# A minibinder for a Bacteroidota glycerophosphodiester phosphodiesterase

Target sequence: MKNIGLLALLLGSHLLIAQPNFNREGHRGARGLMPENTVRAMKKAMDLGVQTLELDVVISKDKQVVVSHDNYMSSDISLKPDGSPVTAEEQKKINLYQLTYADIKKYDVGSKPHPQFAQQQKFPAYKPLLSELIDSVNTYAKAKGLPLPMFNIEIKSNPATDGEYHPEPTEFVNLVMAVLQKQKLGKRLIIQSFDVRPLQLIHKQQPDISLSYLTANAKTLDENLAALGFKPNTYSPYYKTVTAETVKACHDQGMLIIPWTVNTKAEIDSLRQLGVDGIISDYPNLF

Starting binder: QENLEEFLEDLEKLMEMIKNNKDFERILDFFYDIYEKYAKRLGLDEEEKEEFLEMLFKLFEKMMKYAEKHNGLFGFAYAFSNDDQ

The two are predicted to dock like this:
């Protein structure tokens, strides 16, 4: 029957158009458009229709959970309290784990021109507390009639810097989870890390929390899963390591695959066609 | 020949990006640009591409570990580490 082949093509196209639950994640909110890891960047991502706000957390000297990609004041984004720029030579010496939040908040991380994101809007901004950021975006979603966002929160620990730039994993996890417990995010919470240790701790302590394992290495999926010691809900590799075989292997094992950081329309479209379950992008306007 | 000289220049550029604390994702992008460029120029088959990529990752890991020791690029070397480390 010649028309059976045409019907199968039309049904296949309809199924692709109707695919639900592709997770559009705004990287540090919308780093290509707004200063990273700010409340305004998160609101911008929400206005552009993302489901998930991706962000990073570190710990201050006074044990506050601060939204920041780096454990130090990056020279790419940071002005000192006197308005002078943080330089590349001094940035690693401005260790957030050695500063109180009151002092961290004095740095402007939004006014400095970003060397890689020329189109990024500029405005004075500080690194928010995790609690402040979640409260602000939940309030914004309700006020705008938008869905409450999901949060994908990266714990920035590293065995080489335990105790120096962050607490050891048990304390780090406990501090982060104490904040999140008050927020009552439920199914809207994902925890991600490159460090297997916080993921292993959360998997044991609170197995209902969705976990994502970040990787950027040349190892196979099975080698990476062996290092983690369990199957996470999501595998999140660097996008250039993703193949059709990678996607199939994740799905065969009951895992989602969400690569990072995909910043062109062509690459986003290509990865969607491979069947990834979501994408983390600095440009949520390209989804 | 010109390929080897250009390859070494590209590796030097990669090392400069690492030393200057460029964004980790931009460093990864440039690393893969090097791989793709020379895999194509050398006409590598699929097995040769895998071997070449593995060799480049090992070199890249050493570059990142050196920079982490002297420049504090947190998480880079760990992300590339083997689980048997």

All structures and binding outcomes here are predictions, with no measurements behind them.

## E25->D + R26->E

For the E25->D + R26->E variant, binding to the target probably improves. Both changes lie in the binder's second helix. The shorter D25 gives up a hydrogen bond to target H27 but keeps the salt bridge to R31, the hydrogen bond to T261 and the packing against W260. E26 rests against target Q116, as R26 did, though its negative charge now lies near D76.

A shorter acid may fit better beside R31, but the effects of the changes cannot be separated. This variant becomes the template, the design on which further changes are made.

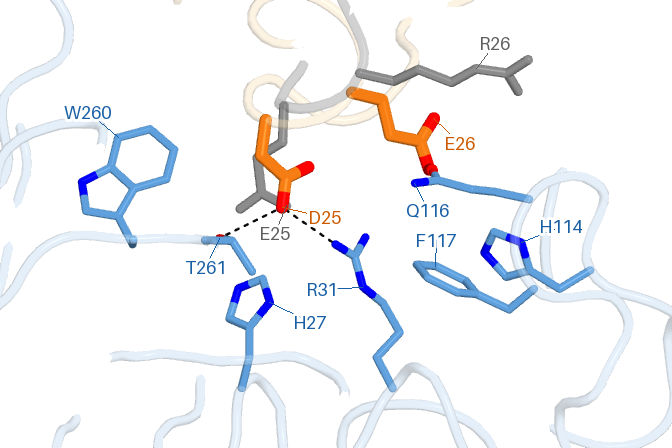
E25->D + R26->E near target R31, Q116, W260 and T261, with old side chains gray, new ones orange and target residues blue. In every panel, a dashed line is a polar contact in that particular model; the text follows the consensus of the predictions, so the two can differ.

## K22->Q + L28->A

The K22->Q + L28->A mutant has sharply diminished predicted binding, and the model finds no reliable placement for it. In the template, binder loop residue K22 forms a salt bridge with target D76, while L28 in the second helix lies against Y238 and W260. Glutamine lacks the charge and alanine lacks the bulk, so either loss could contribute. The template stands.

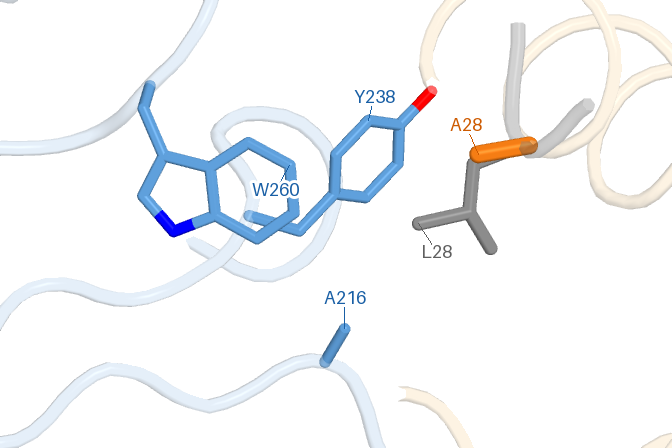
L28->A with target A216, Y238 and W260.

## N20->S + Y78->E

With N20->S + Y78->E in place, the binder is expected to underperform the template. N20, in the first helix, makes a backbone hydrogen bond with target Q91, which S20 only grazes. In the fourth helix, Y78 packs against target P159, whereas E78 meets N158. Replacing an aromatic ring beside proline with a carboxylate may be costly, as may the loosened Q91 contact. Neither change is kept.

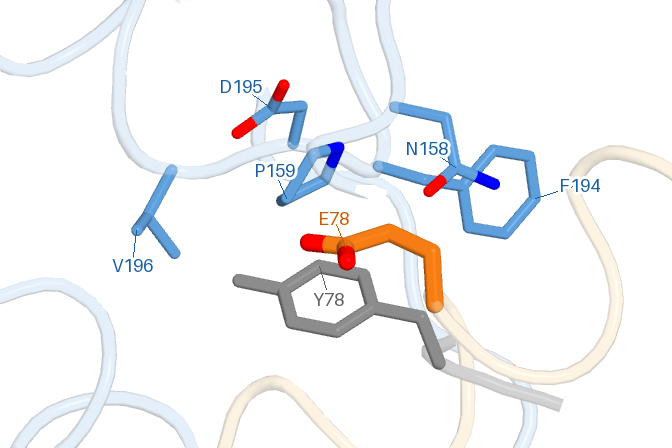
Y78->E with target N158, P159, F194, D195 and V196.

## F74->V + N82->D

F74->V + N82->D is likely a wash for binding. Both are binder loop positions. F74 leans on target T161, while the smaller V74 finds Y72 and Y165. N82 touches target K219, but D82 makes no lasting contact despite its complementary charge. Gains and losses may cancel, and the template is retained.

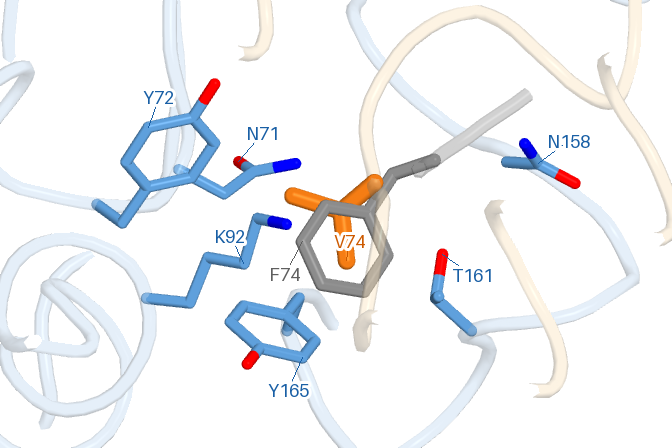
F74->V with target Y72, K92, T161 and Y165.

## N21->G

The binder with N21->G is predicted to outbind the template. N21, in the loop after the first helix, hydrogen-bonds to target Y72 and packs against Y72 and K92. Glycine only brushes these residues and Q91, while binder L28 gains a backbone hydrogen bond with target Y238.

The local contacts alone do not explain the gain. Glycine allows backbone angles that other residues disfavor, and may let the neighboring helix settle better. This variant becomes the template.

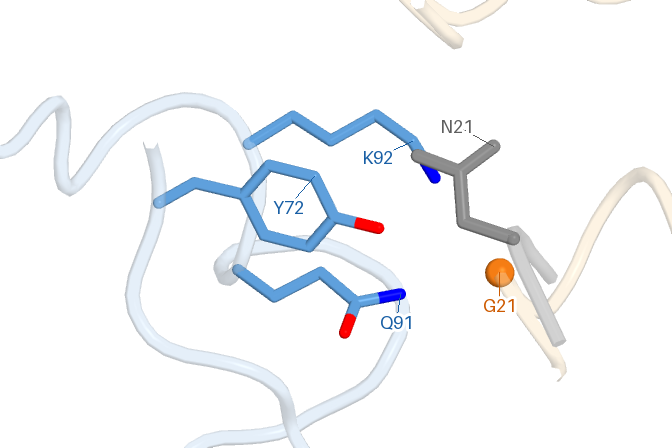
N21->G with target Y72, Q91 and K92.

## E54->K + G75->T

For the E54->K + G75->T variant, binding probably improves. E54, in the third helix, has no persistent target contact, and K54 merely skims A218. Binder loop position 75 has only slight contact with target N158, whether glycine or threonine. Elsewhere, binder F24 gains packing against target W260. The effect may be indirect, as the changed residues offer little explanation. Both are carried forward.

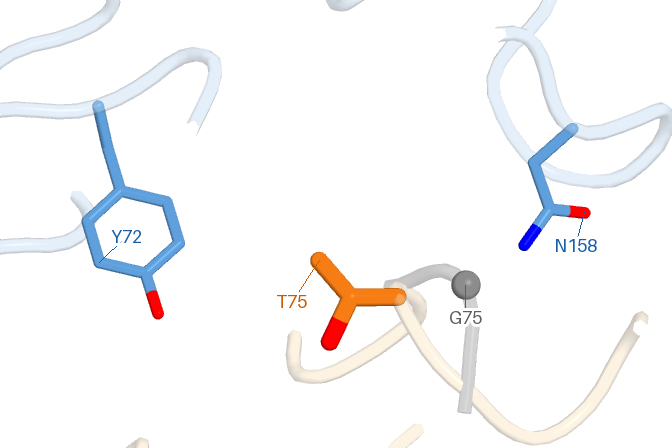
G75->T with target Y72 and N158.

## L14->M + F24->L

The L14->M + F24->L mutant shows enhanced predicted binding. Position 14, in the first helix, has no stable target contact before or after. In the second helix, F24 packs against target F194, A216 and W260. L24 keeps the aromatic partners and releases A216, and the binder shifts on the target.

A smaller, branched hydrophobic side chain may seat better against these rings, although M14 could contribute through the binder's fold. Both changes enter the template.

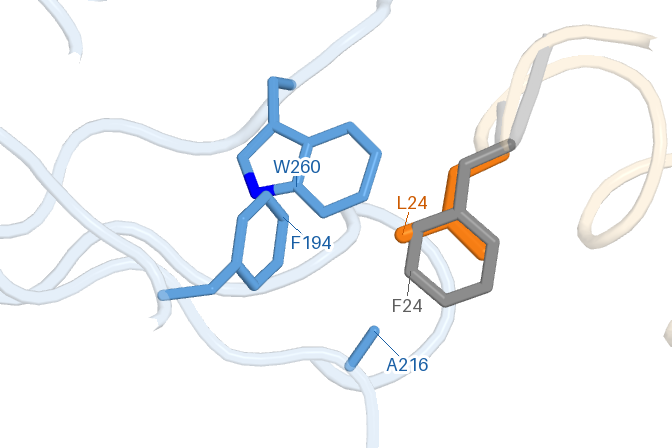
F24->L with target F194, A216 and W260.

## N20->Q

With N20->Q in place, the binder is expected to match the template. The longer amide loses packing against target A88 but preserves the backbone hydrogen bond with Q91. That bond may matter more than the packing does. The template keeps N20.

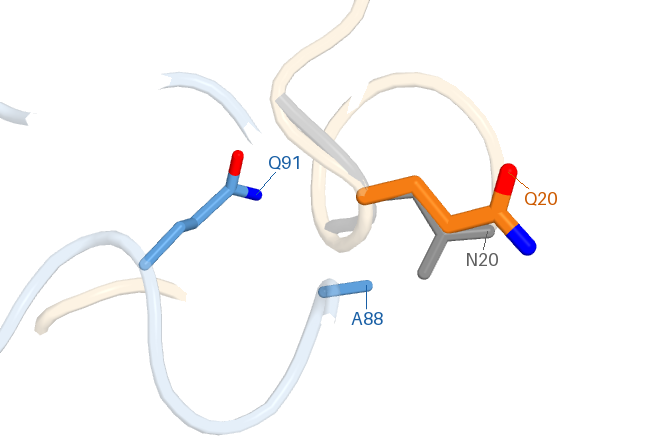
N20->Q with target A88 and Q91.

## L24->F + E26->Q

L24->F + E26->Q is likely a setback for binding. F24 regains target A216 alongside F194 and W260, and the binder shifts. Q26 stays against target Q116 while removing the negative charge near D76.

Extra packing and relief of a like-charge pairing both look helpful, so the contacts do not account for the result. A poorer fit of phenylalanine would agree with the earlier gain from L14->M + F24->L, but neither variant isolates position 24. Both changes are dropped.

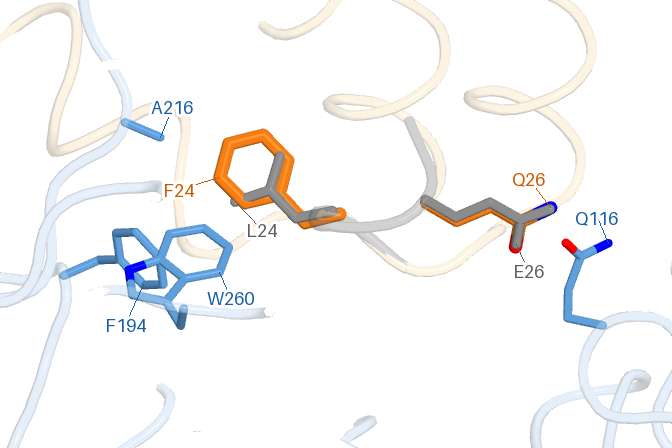
L24->F + E26->Q with target Q116, F194, A216 and W260.

## F7->L + N20->Q

The binder with F7->L + N20->Q is predicted to bind about as well as the template. Neither residue at position 7, in the first helix, makes sustained contact with the target. Q20 again keeps the backbone hydrogen bond with target Q91 and loses A88. Since N20->Q alone makes little difference, F7->L appears tolerated too. The template is unchanged.

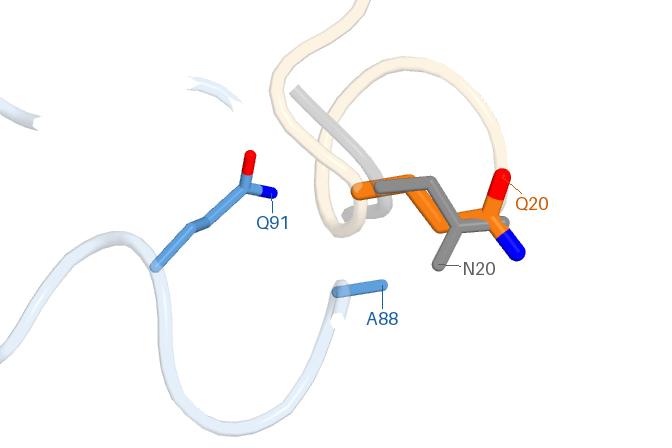
N20->Q with target A88 and Q91.

## L28->A + Y32->F

For the L28->A + Y32->F variant, binding probably deteriorates. A28 still touches target Y238 but loses the backbone hydrogen bond with it and the packing against W260, and the binder moves. One helical turn along, F32 retains the tyrosine's contacts with target Y238 and K240 and adds T241. A methyl group seems too small to span the aromatic surface that leucine covers. The variant is set aside.

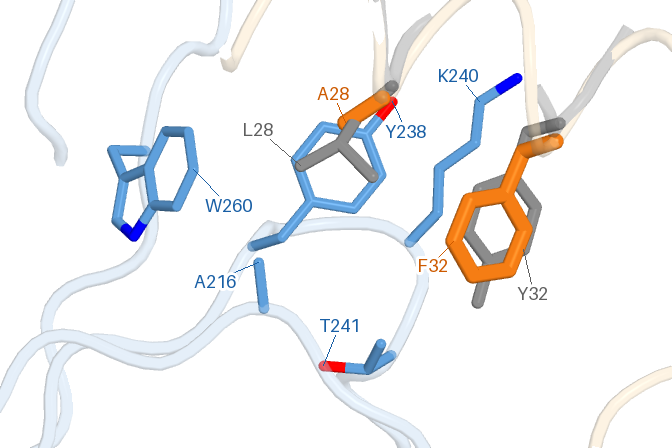
L28->A + Y32->F with target Y238, K240, T241 and W260.

## Y32->F

The Y32->F mutant has essentially preserved predicted binding. The ring again packs against target Y238, K240 and T241, so the hydroxyl appears dispensable. This points to L28->A as the source of the preceding loss. The template keeps Y32.

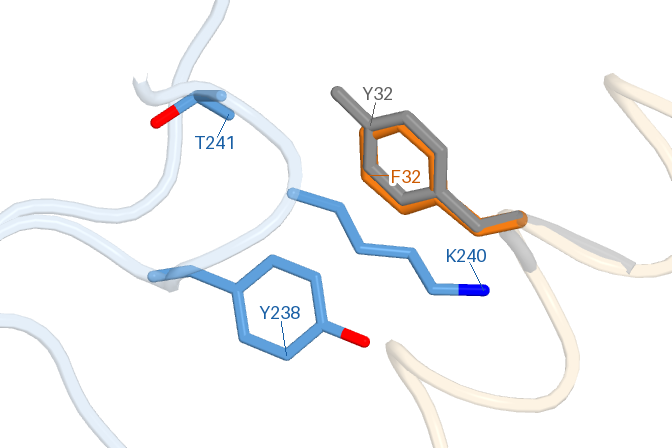
Y32->F with target Y238, K240 and T241.

## E26->R + Y32->F

With E26->R + Y32->F in place, the binder is expected to perform on a par with the template. F32 behaves as before. R26 packs against target Q116 and F117, but trades glutamate's like-charge neighbor, D76, for one of its own, R31.

With a potential repulsion either way, position 26 seems to have little preference between these charges. That hints that D25 supplied the first variant's gain, though the surrounding design has since changed. Neither change is adopted.

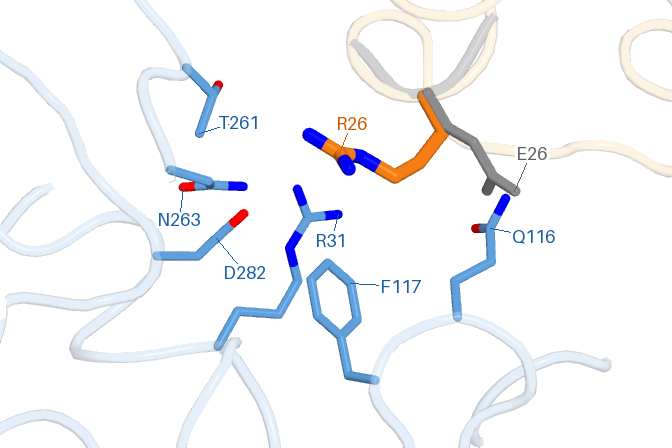
E26->R with target R31, Q116 and F117.

## F57->M + E61->Y

F57->M + E61->Y is likely neutral for binding. In the third helix, F57 covers target A216, N217 and A218, whereas M57 reaches only A218. E61 grazes target N217, and Y61 finds no regular partner. The binder shifts, and its L28 leaves target W260 while its F74 gains contacts with K92, T161 and Y165. These may offset the losses. The template stays.

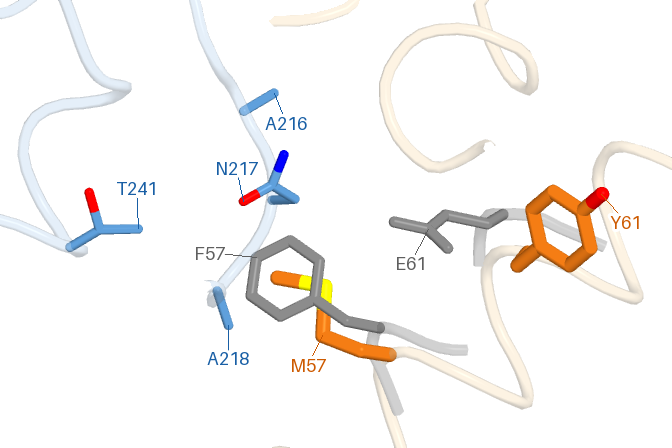
F57->M + E61->Y with target A216, N217, A218 and T241.

## The final design

The best design carries L14->M + N21->G + F24->L + E25->D + R26->E + E54->K + G75->T. It is predicted to bind far better than the starting binder, with a confidently modelled interface.

Final binder: QENLEEFLEDLEKMMEMIKNGKDLDEILDFFYDIYEKYAKRLGLDEEEKEEFLKMLFKLFEKMMKYAEKHNGLFTFAYAFSNDDQ

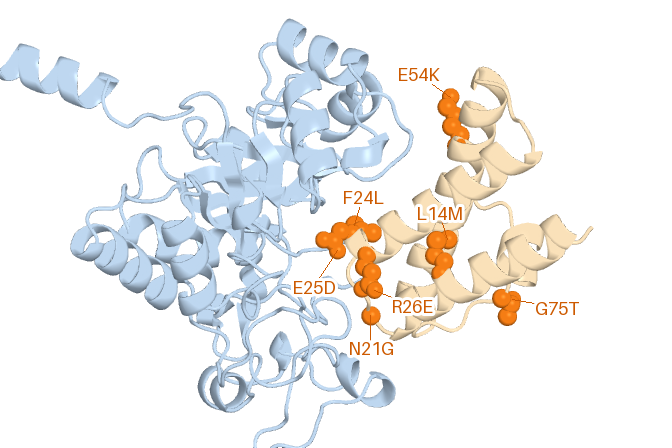
The final complex, with the target pale blue, the binder pale orange and side chains that differ from the start as orange spheres.

## What the target wants

The predictions favor an interface built on the binder's second helix and the loop leading into it. Binder D23 forms salt bridges with target R28 and R31, while D25 pairs with R31 and hydrogen-bonds to T261. Both acids also lie near target acids, a proximity the model accommodates. Binder K22 and E36 supply opposite charges to target D76 and K240, respectively.

The target's aromatic surface of F194, Y238 and W260 is best served in these models by leucines at binder positions 24 and 28. Binder D29 hydrogen-bonds to Y238, and either tyrosine or phenylalanine suits position 32. Glycine is favored over asparagine at 21. Toward the edges, binder N20 meets target Q91, F57 covers A216 to A218 and E68 hydrogen-bonds to N158. Positions 20, 26 and 57 tolerate some variation.

The predictions argue against alanine at 28, especially together with loss of the charge at 22. They also disfavor the pairs N20->S + Y78->E and L24->F + E26->Q, without settling which member is responsible. A larger side chain or an added contact does not by itself improve predicted binding.